Minibinder variants against an Archaeoglobus fulgidus tRNA methyltransferase

The target was tRNA(Phe) 7-((3-amino-3-carboxypropyl)-4-demethylwyosine(37)-N(4))-methyltransferase from Archaeoglobus fulgidus.

Target sequence: MMWEQFKKEKLRGYLEAKNQRKVDFDIVELLDLINSFDDFVTLSSCSGRIAVVDLEKPGDKASSLFLGKWHEGVEVSEVAEAALRSRKVAWLIQYPPIIHVACRNIGAAKLLMNAANTAGFRRSGVISLSNYVVEIASLERIELPVAEKGLMLVDDAYLSYVVRWANEKLLKGKEKLGRLQEALESLQRENAYCSD

Starting binder sequence: GIVNVEVYLSDDGASAYLSDDDGDGEVYAFIEDDDDPDEILVEVYVDIDDDFFKLEVLIDLNTLEVLRQAAKEIGYGDDDDFDYEFNVTAYRQ

The two are predicted to dock like this:
Amino acid sequence: MMWEQFKKEKLRGYLEAKNQRKVDFDIVELLDLINSFDDFVTLSSCSGRIAVVDLEKPGDKASSLFLGKWHEGVEVSEVAEAALRSRKVAWLIQYPPIIHVACRNIGAAKLLMNAANTAGFRRSGVISLSNYVVEIASLERIELPVAEKGLMLVDDAYLSYVVRWANEKLLKGKEKLGRLQEALESLQRENAYCSD
Amino acid sequence: GIVNVEVYLSDDGASAYLSDDDGDGEVYAFIEDDDDPDEILVEVYVDIDDDFFKLEVLIDLNTLEVLRQAAKEIGYGDDDDFDYEFNVTAYRQ
């Protein structure tokens, strides 16, 4: 499939997801910017969040149930209240930002990876050679059990510590997204001057 | 449909192949976590018919048994409503 047709189809998918409010609101400006480059199209995104999830083990999607989700900092009491509703094991999970971008060619992919690395996404790389898909990611993640069948497994001091740590990691991820946006805006200005 | 994925582990890393497909799809494997001497977590990316998936596969290094796996479609919103089933087999190179 030619790049122009591929981008058109994937861009339509993004615009539909945005219209249905499936895209995290705080990353929309960054995704619009990425998609404004002829050589890029976004395939997926998550701006980062903190959640309390009721499941047996991390990664068990068949039994997972979100007891709480927060896209900004969370209070310890909110985490505790969500954890106490657990019917299995309540896991406190901090999810880092992640974005997948298809690129027209390897040159575009390299340019995007350089911008991501400068912004602090040091684990970014090409994960598909068919469409030069770049995964923009960091590995700042917390996963730990906090309650079982409605009974807390940790004391209040420990919970306060790990919730504070999760909030700090969430903030650091949001800051990296901001730096990525700045790097891409700078690149866009450079391309405009070079095209003259 | 059913997608059979072969994962090959070596001292230098991981690789993967689609065992029932002569080239219609692409697959790539990366070591995510090898800190535990008895287990390895491998990420497998599968590109089939312009649909793109991420698999997380935990493999026992002594038996090569797949201890657990999870798959999600790369996209927006909920990413577990897809028609593919992934069968993963691990090998030592």

All structures and binding outcomes here were predicted by computation, and none was measured.

The first mutant carried E26→W/Y45→R/D80→Q/F82→V. On the binder's strands, E26 had hydrogen-bonded to target S130, and Y45 had touched target I127 and E135; loop residues D80 and F82 had no steady contacts. After these mutations, the binder was predicted to bind more loosely than the start, which stayed the running best. W26 lay against target I127, S128 and L129, and R45 bonded to target H100 and E135. However, the binder shifted and its Y28 and I74 lost their packing, which may have outweighed the gains.

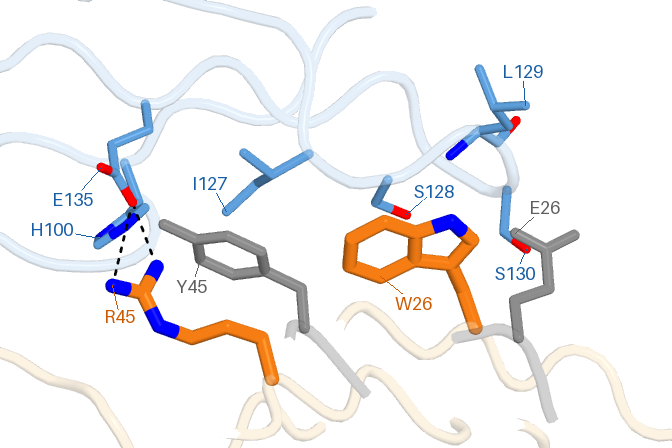
E26→W/Y45→R near target H100, I127, S130 and E135, with old side chains gray, new ones orange and target residues blue. Throughout, dashed lines are the polar contacts of just the one model drawn; the text goes by what most predictions agree on, which may be fewer bonds.

Y28→V/I74→S changed a strand residue resting on target S128 and a loop residue resting on target H100. The binder ended up binding worse in the prediction. It could not be placed reliably, perhaps because the smaller side chains offered too little packing surface.

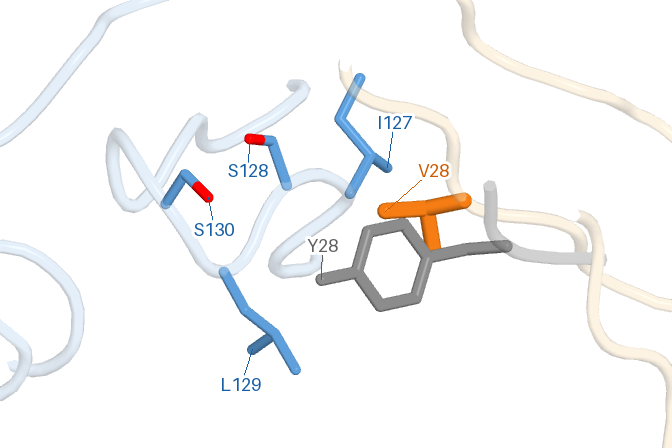
Y28→V beside target I127, S128, L129 and S130.

In F30→V/D47→L/F52→A/Y76→F, both phenylalanines had touched target I127, while D47 only grazed the target. The binder's loop residue Y76 had nestled among target Y14, A17, V23, L31 and L43 to S45, hydrogen-bonding to T42. This variant looked like a far worse predicted binder than the running best. No dependable pose emerged; losing aromatic packing, the tyrosine hydroxyl or both could explain that.

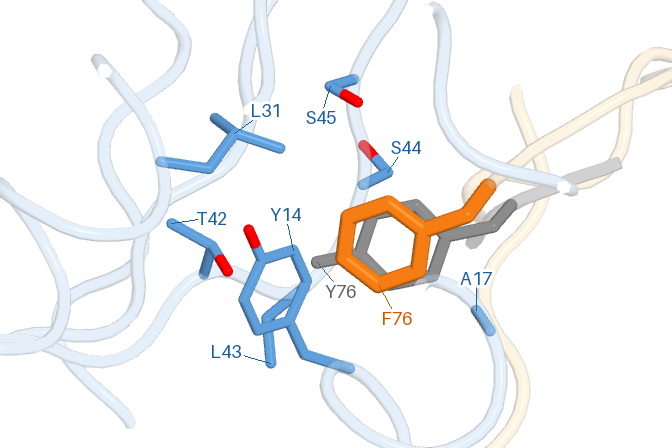
Y76→F among target Y14, A17, L31 and T42.

E26→V/E43→Y/Y45→I/F52→V altered strand residues facing target I127, S130, V133 and E135, with binder E43 close to the like charge of that glutamate. The variant was computed to be a much weaker binder than the running best. Its placement was uncertain, and any relief of repulsion apparently failed to offset the lost hydrogen bonds and packing.

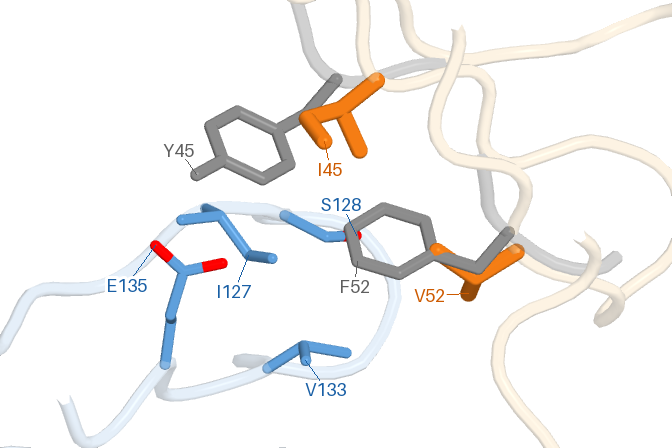
Y45→I/F52→V near target I127, V133 and E135.

E32→I/D50→Q/Y76→V/D80→E replaced the pocket tyrosine, loop residue D50, whose backbone bonded to target K10, and two residues without steady contacts. With these mutations, predicted binding went down sharply. The model settled on no clear pose, plausibly because valine could neither fill the pocket nor bond to target T42.

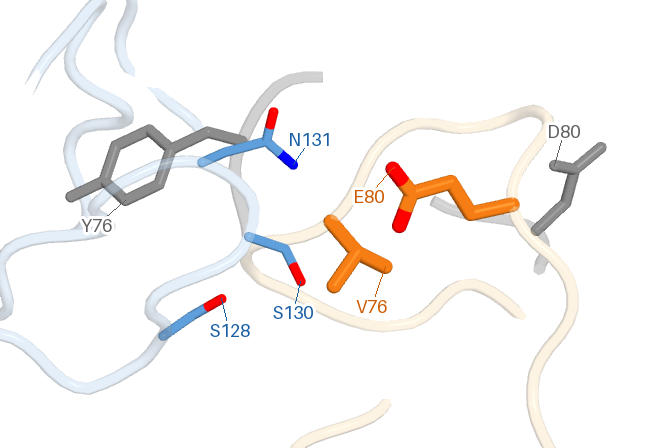
Y76→V/D80→E with target S128, S130 and N131, the old binder overlaid on the new pose.

G1→E/I74→F changed the binder's first residue, which had no target partner, and the isoleucine against target H100. Once they were made, the binder was expected to grip more tightly, and it became the running best. F74 reached target L43, S44 and I127 as well as H100, while binder F52 traded target I127 for L43. Since E1 still made no steady contact, the broader ring was the likelier contributor, though it was not tested alone.

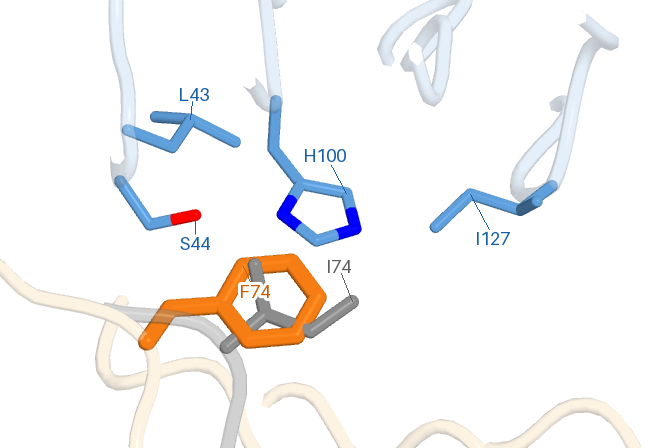
I74→F among target L43, S44, H100 and I127.

F30→R/Y45→F changed aromatics on adjacent strands, both resting on target I127. After this pair, the binder likely bound tighter, according to the model, and both mutations were kept. F45 still covered I127, while R30 formed a salt bridge with target E135 despite the nearby positive charge of target R123. Pairing the acid while keeping a ring on the hydrophobic patch probably suited this mixed surface.

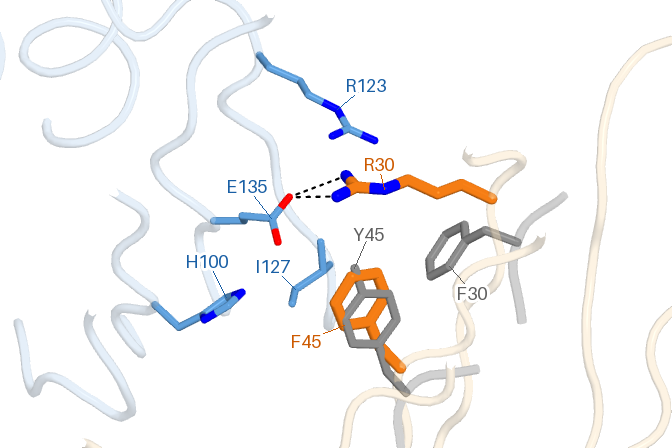
F30→R/Y45→F near target H100, R123, I127 and E135.

In D50→N/R68→K, the aspartate had contacted target F6 and K10, and the strand arginine had formed a salt bridge with target D60. The binder ended up with far worse predicted binding. K68 kept the bridge, but the pose moved: N50 now lay on target G13, and binder F52 left target F6 and K10. That displacement may have been the cost.

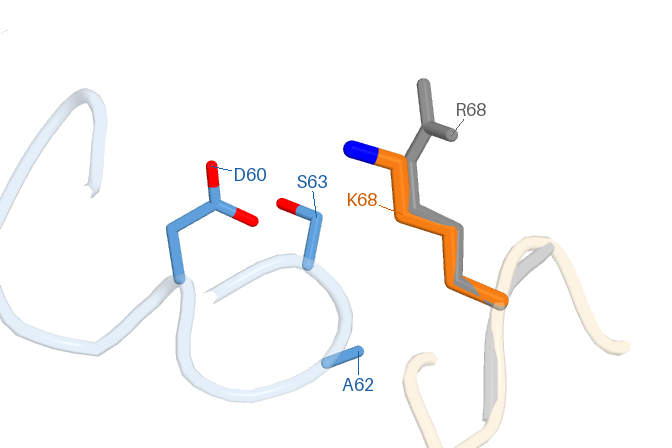
R68→K near target D60, A62 and S63, the old binder overlaid on the new pose.

D24→S/E26→S/D50→N/R68→K combined the same pair with changes to D24, a loop residue off the interface, and E26, which had bonded to target S128, L129 and S130. In the prediction, this variant looked neither better nor worse than the running best. S26 bonded to S130, N50 retained the aspartate's contacts, and K68 reached target D60 and S63. The pair was thus tolerated in this setting, though the contacts did not explain why.

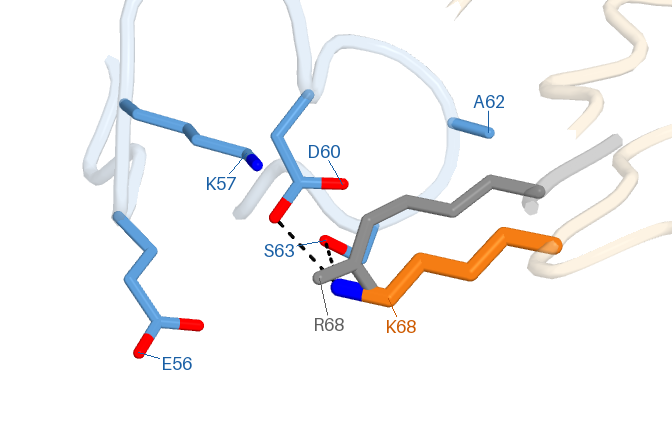
R68→K near target K57, D60, A62 and S63.

F74→A/Y76→S changed the two loop aromatics, one against target H100 and I127, the other in the pocket by target Y14 and T42. The variant was a far weaker predicted binder than the running best. It had no trustworthy pose, consistent with small side chains leaving both hydrophobic sites unfilled.

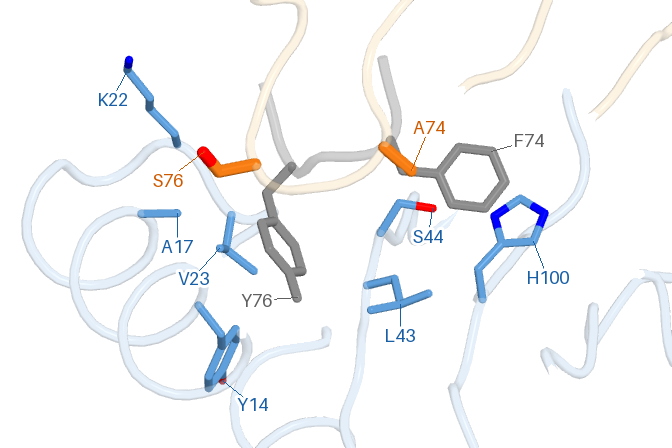
F74→A/Y76→S among target Y14, A17, V23, L43 and H100.

Y28→F/A70→L altered strand residues lying on target I127 and on target K61 and A62, respectively. With these mutations, computed binding stayed put, and neither was kept. F28 still touched I127, suggesting that the hydroxyl was dispensable, while L70 touched K61 but no longer A62.

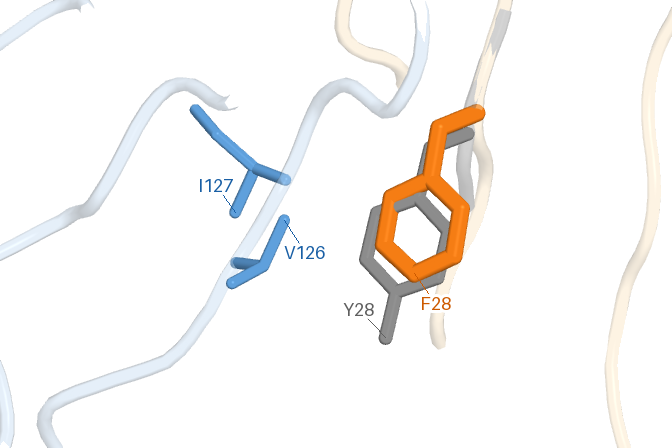
Y28→F beside target V126 and I127.

E32→Q/L58→W involved two strand residues without steady target contacts. Once they were changed, the binder was expected to grip about as tightly as the running best, which stood. Q32 hydrogen-bonded to target R123, and W58 leaned on target G59 and K61, while binder F52 lost target K10. The added contacts seemed to offer little net benefit.

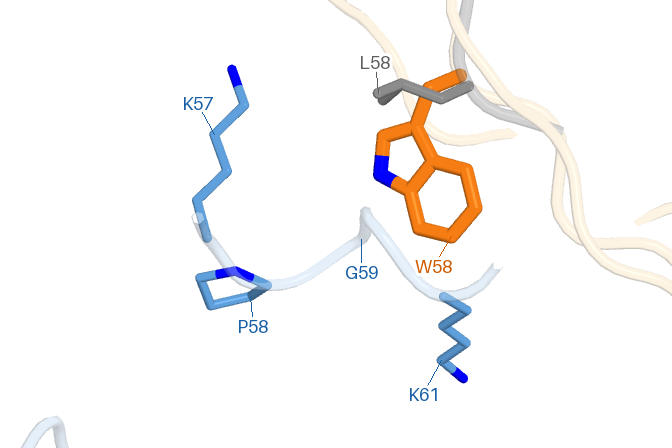
L58→W near target K57, P58, G59 and K61.

F45→Q/G75→Y/Y76→F/G77→Y changed the ring on target I127, the pocket tyrosine and its flanking glycines. G75 had made backbone hydrogen bonds with target L43 and S45, and G77 had brushed target K22. Afterward, the binder was predicted to bind far more loosely. No reliable pose was found; bulky replacements for glycine may have distorted the loop, on top of losing a ring and a hydroxyl.

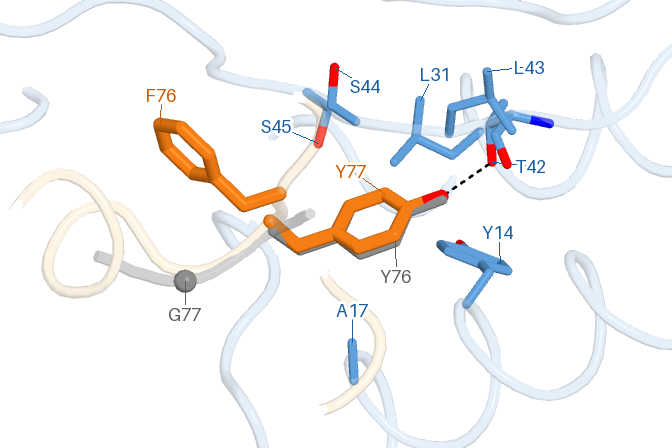
Y76→F/G77→Y among target Y14, A17, T42, L43 and S45.

In E26→D/F52→L, the glutamate had held target S128 to S130, and the phenylalanine had touched target F6, K10, L43, N131 and V133. The modelled binder ended up binding about as well as before, so neither mutation was carried forward. D26 bonded to the same stretch, while L52 kept only L43. New contacts from binder E32 and L41 to target K61 may have compensated.

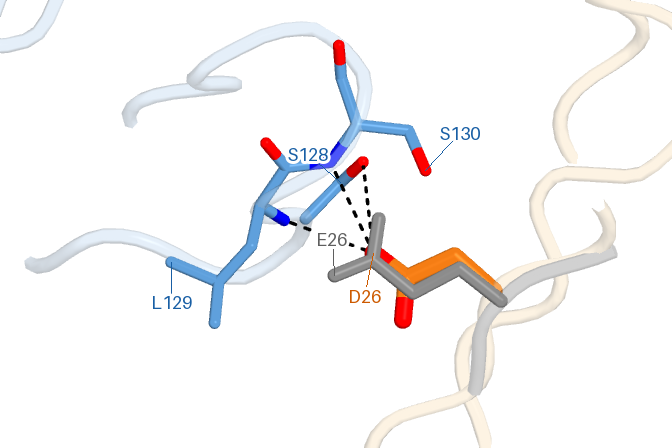
E26→D beside target S128, L129 and S130.

E26→D/A70→Y/G75→N/Y76→W changed that glutamate again, along with the alanine on target K61 and A62 and the glycine and tyrosine along target L43 to S45. This variant looked like a much worse binder than the running best in the model. W76 occupied the pocket without hydrogen bonds to target T42, N75 lost the backbone bond to L43, and the binder shifted. As D26 had been tolerated earlier, the loop changes were plausible causes, though Y70 could not be excluded.

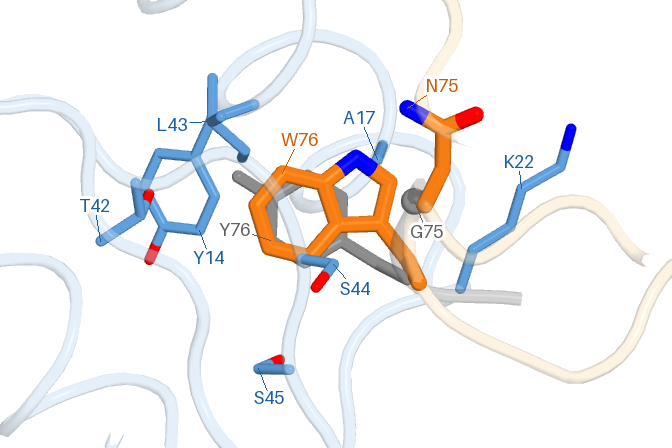
G75→N/Y76→W among target Y14, A17, T42, L43 and S45.

E26→S/F52→L/R68→K/F74→I changed residues whose target partners included S130, V133, D60 and H100, respectively, and restored the starting isoleucine. The variant was predicted to be a stronger binder than the running best and replaced it. S26 bonded to target S128 and S130, L52 touched V133, K68 paired with D60, and I74 touched H100. Binder D47 gained packing on S128 and S130, and binder D51 gained a salt bridge with target K10, although binder G75 lost its backbone bonds. The smaller side chains may have let the binder seat better together, but no single mutation could be credited.

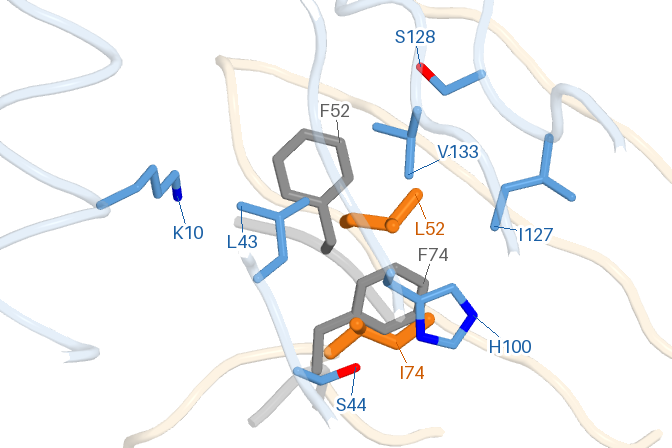
F52→L/F74→I among target K10, L43, H100, I127 and V133.

That mutant was the best overall and was predicted to bind far better than the start, from which it differed by G1→E/E26→S/F30→R/Y45→F/F52→L/R68→K.

Final binder sequence: EIVNVEVYLSDDGASAYLSDDDGDGSVYARIEDDDDPDEILVEVFVDIDDDLFKLEVLIDLNTLEVLKQAAKEIGYGDDDDFDYEFNVTAYRQ

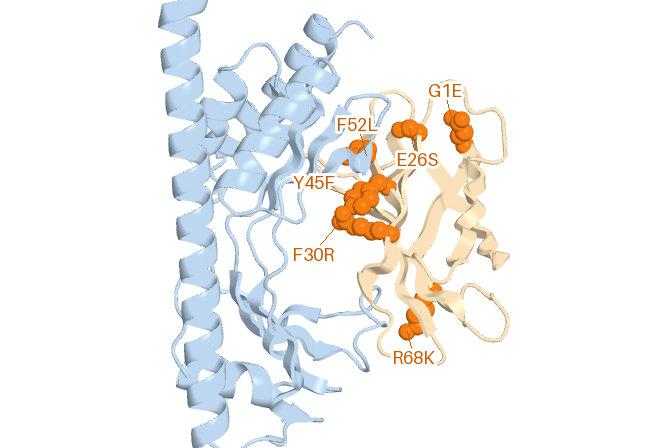
The final complex, with the target pale blue, the binder pale orange and side chains that differ from the start as orange spheres.

Overall, the predictions favored a tyrosine at binder position 76, filling the pocket by target Y14, A17, V23 and L43 and hydrogen-bonding to T42, with glycines on either side. Every mutant that replaced it fared far worse, though each carried other mutations too. They also favored isoleucine or phenylalanine at binder position 74 against target H100, aromatic rings at 28 and 45 over target I127, and leucine or phenylalanine at 52 near target V133.

Around that packing, the favored binders had arginine at 30 for target E135, a positive charge at 68 for target D60, and a hydrogen-bonding side chain at 26 for target S128 to S130. The best also held target K10 through binder D50 and D51. The predictions argued against shrinking several hydrophobic contacts to small or polar residues, crowding the loop around binder Y76, or counting on extra contacts alone to tighten binding.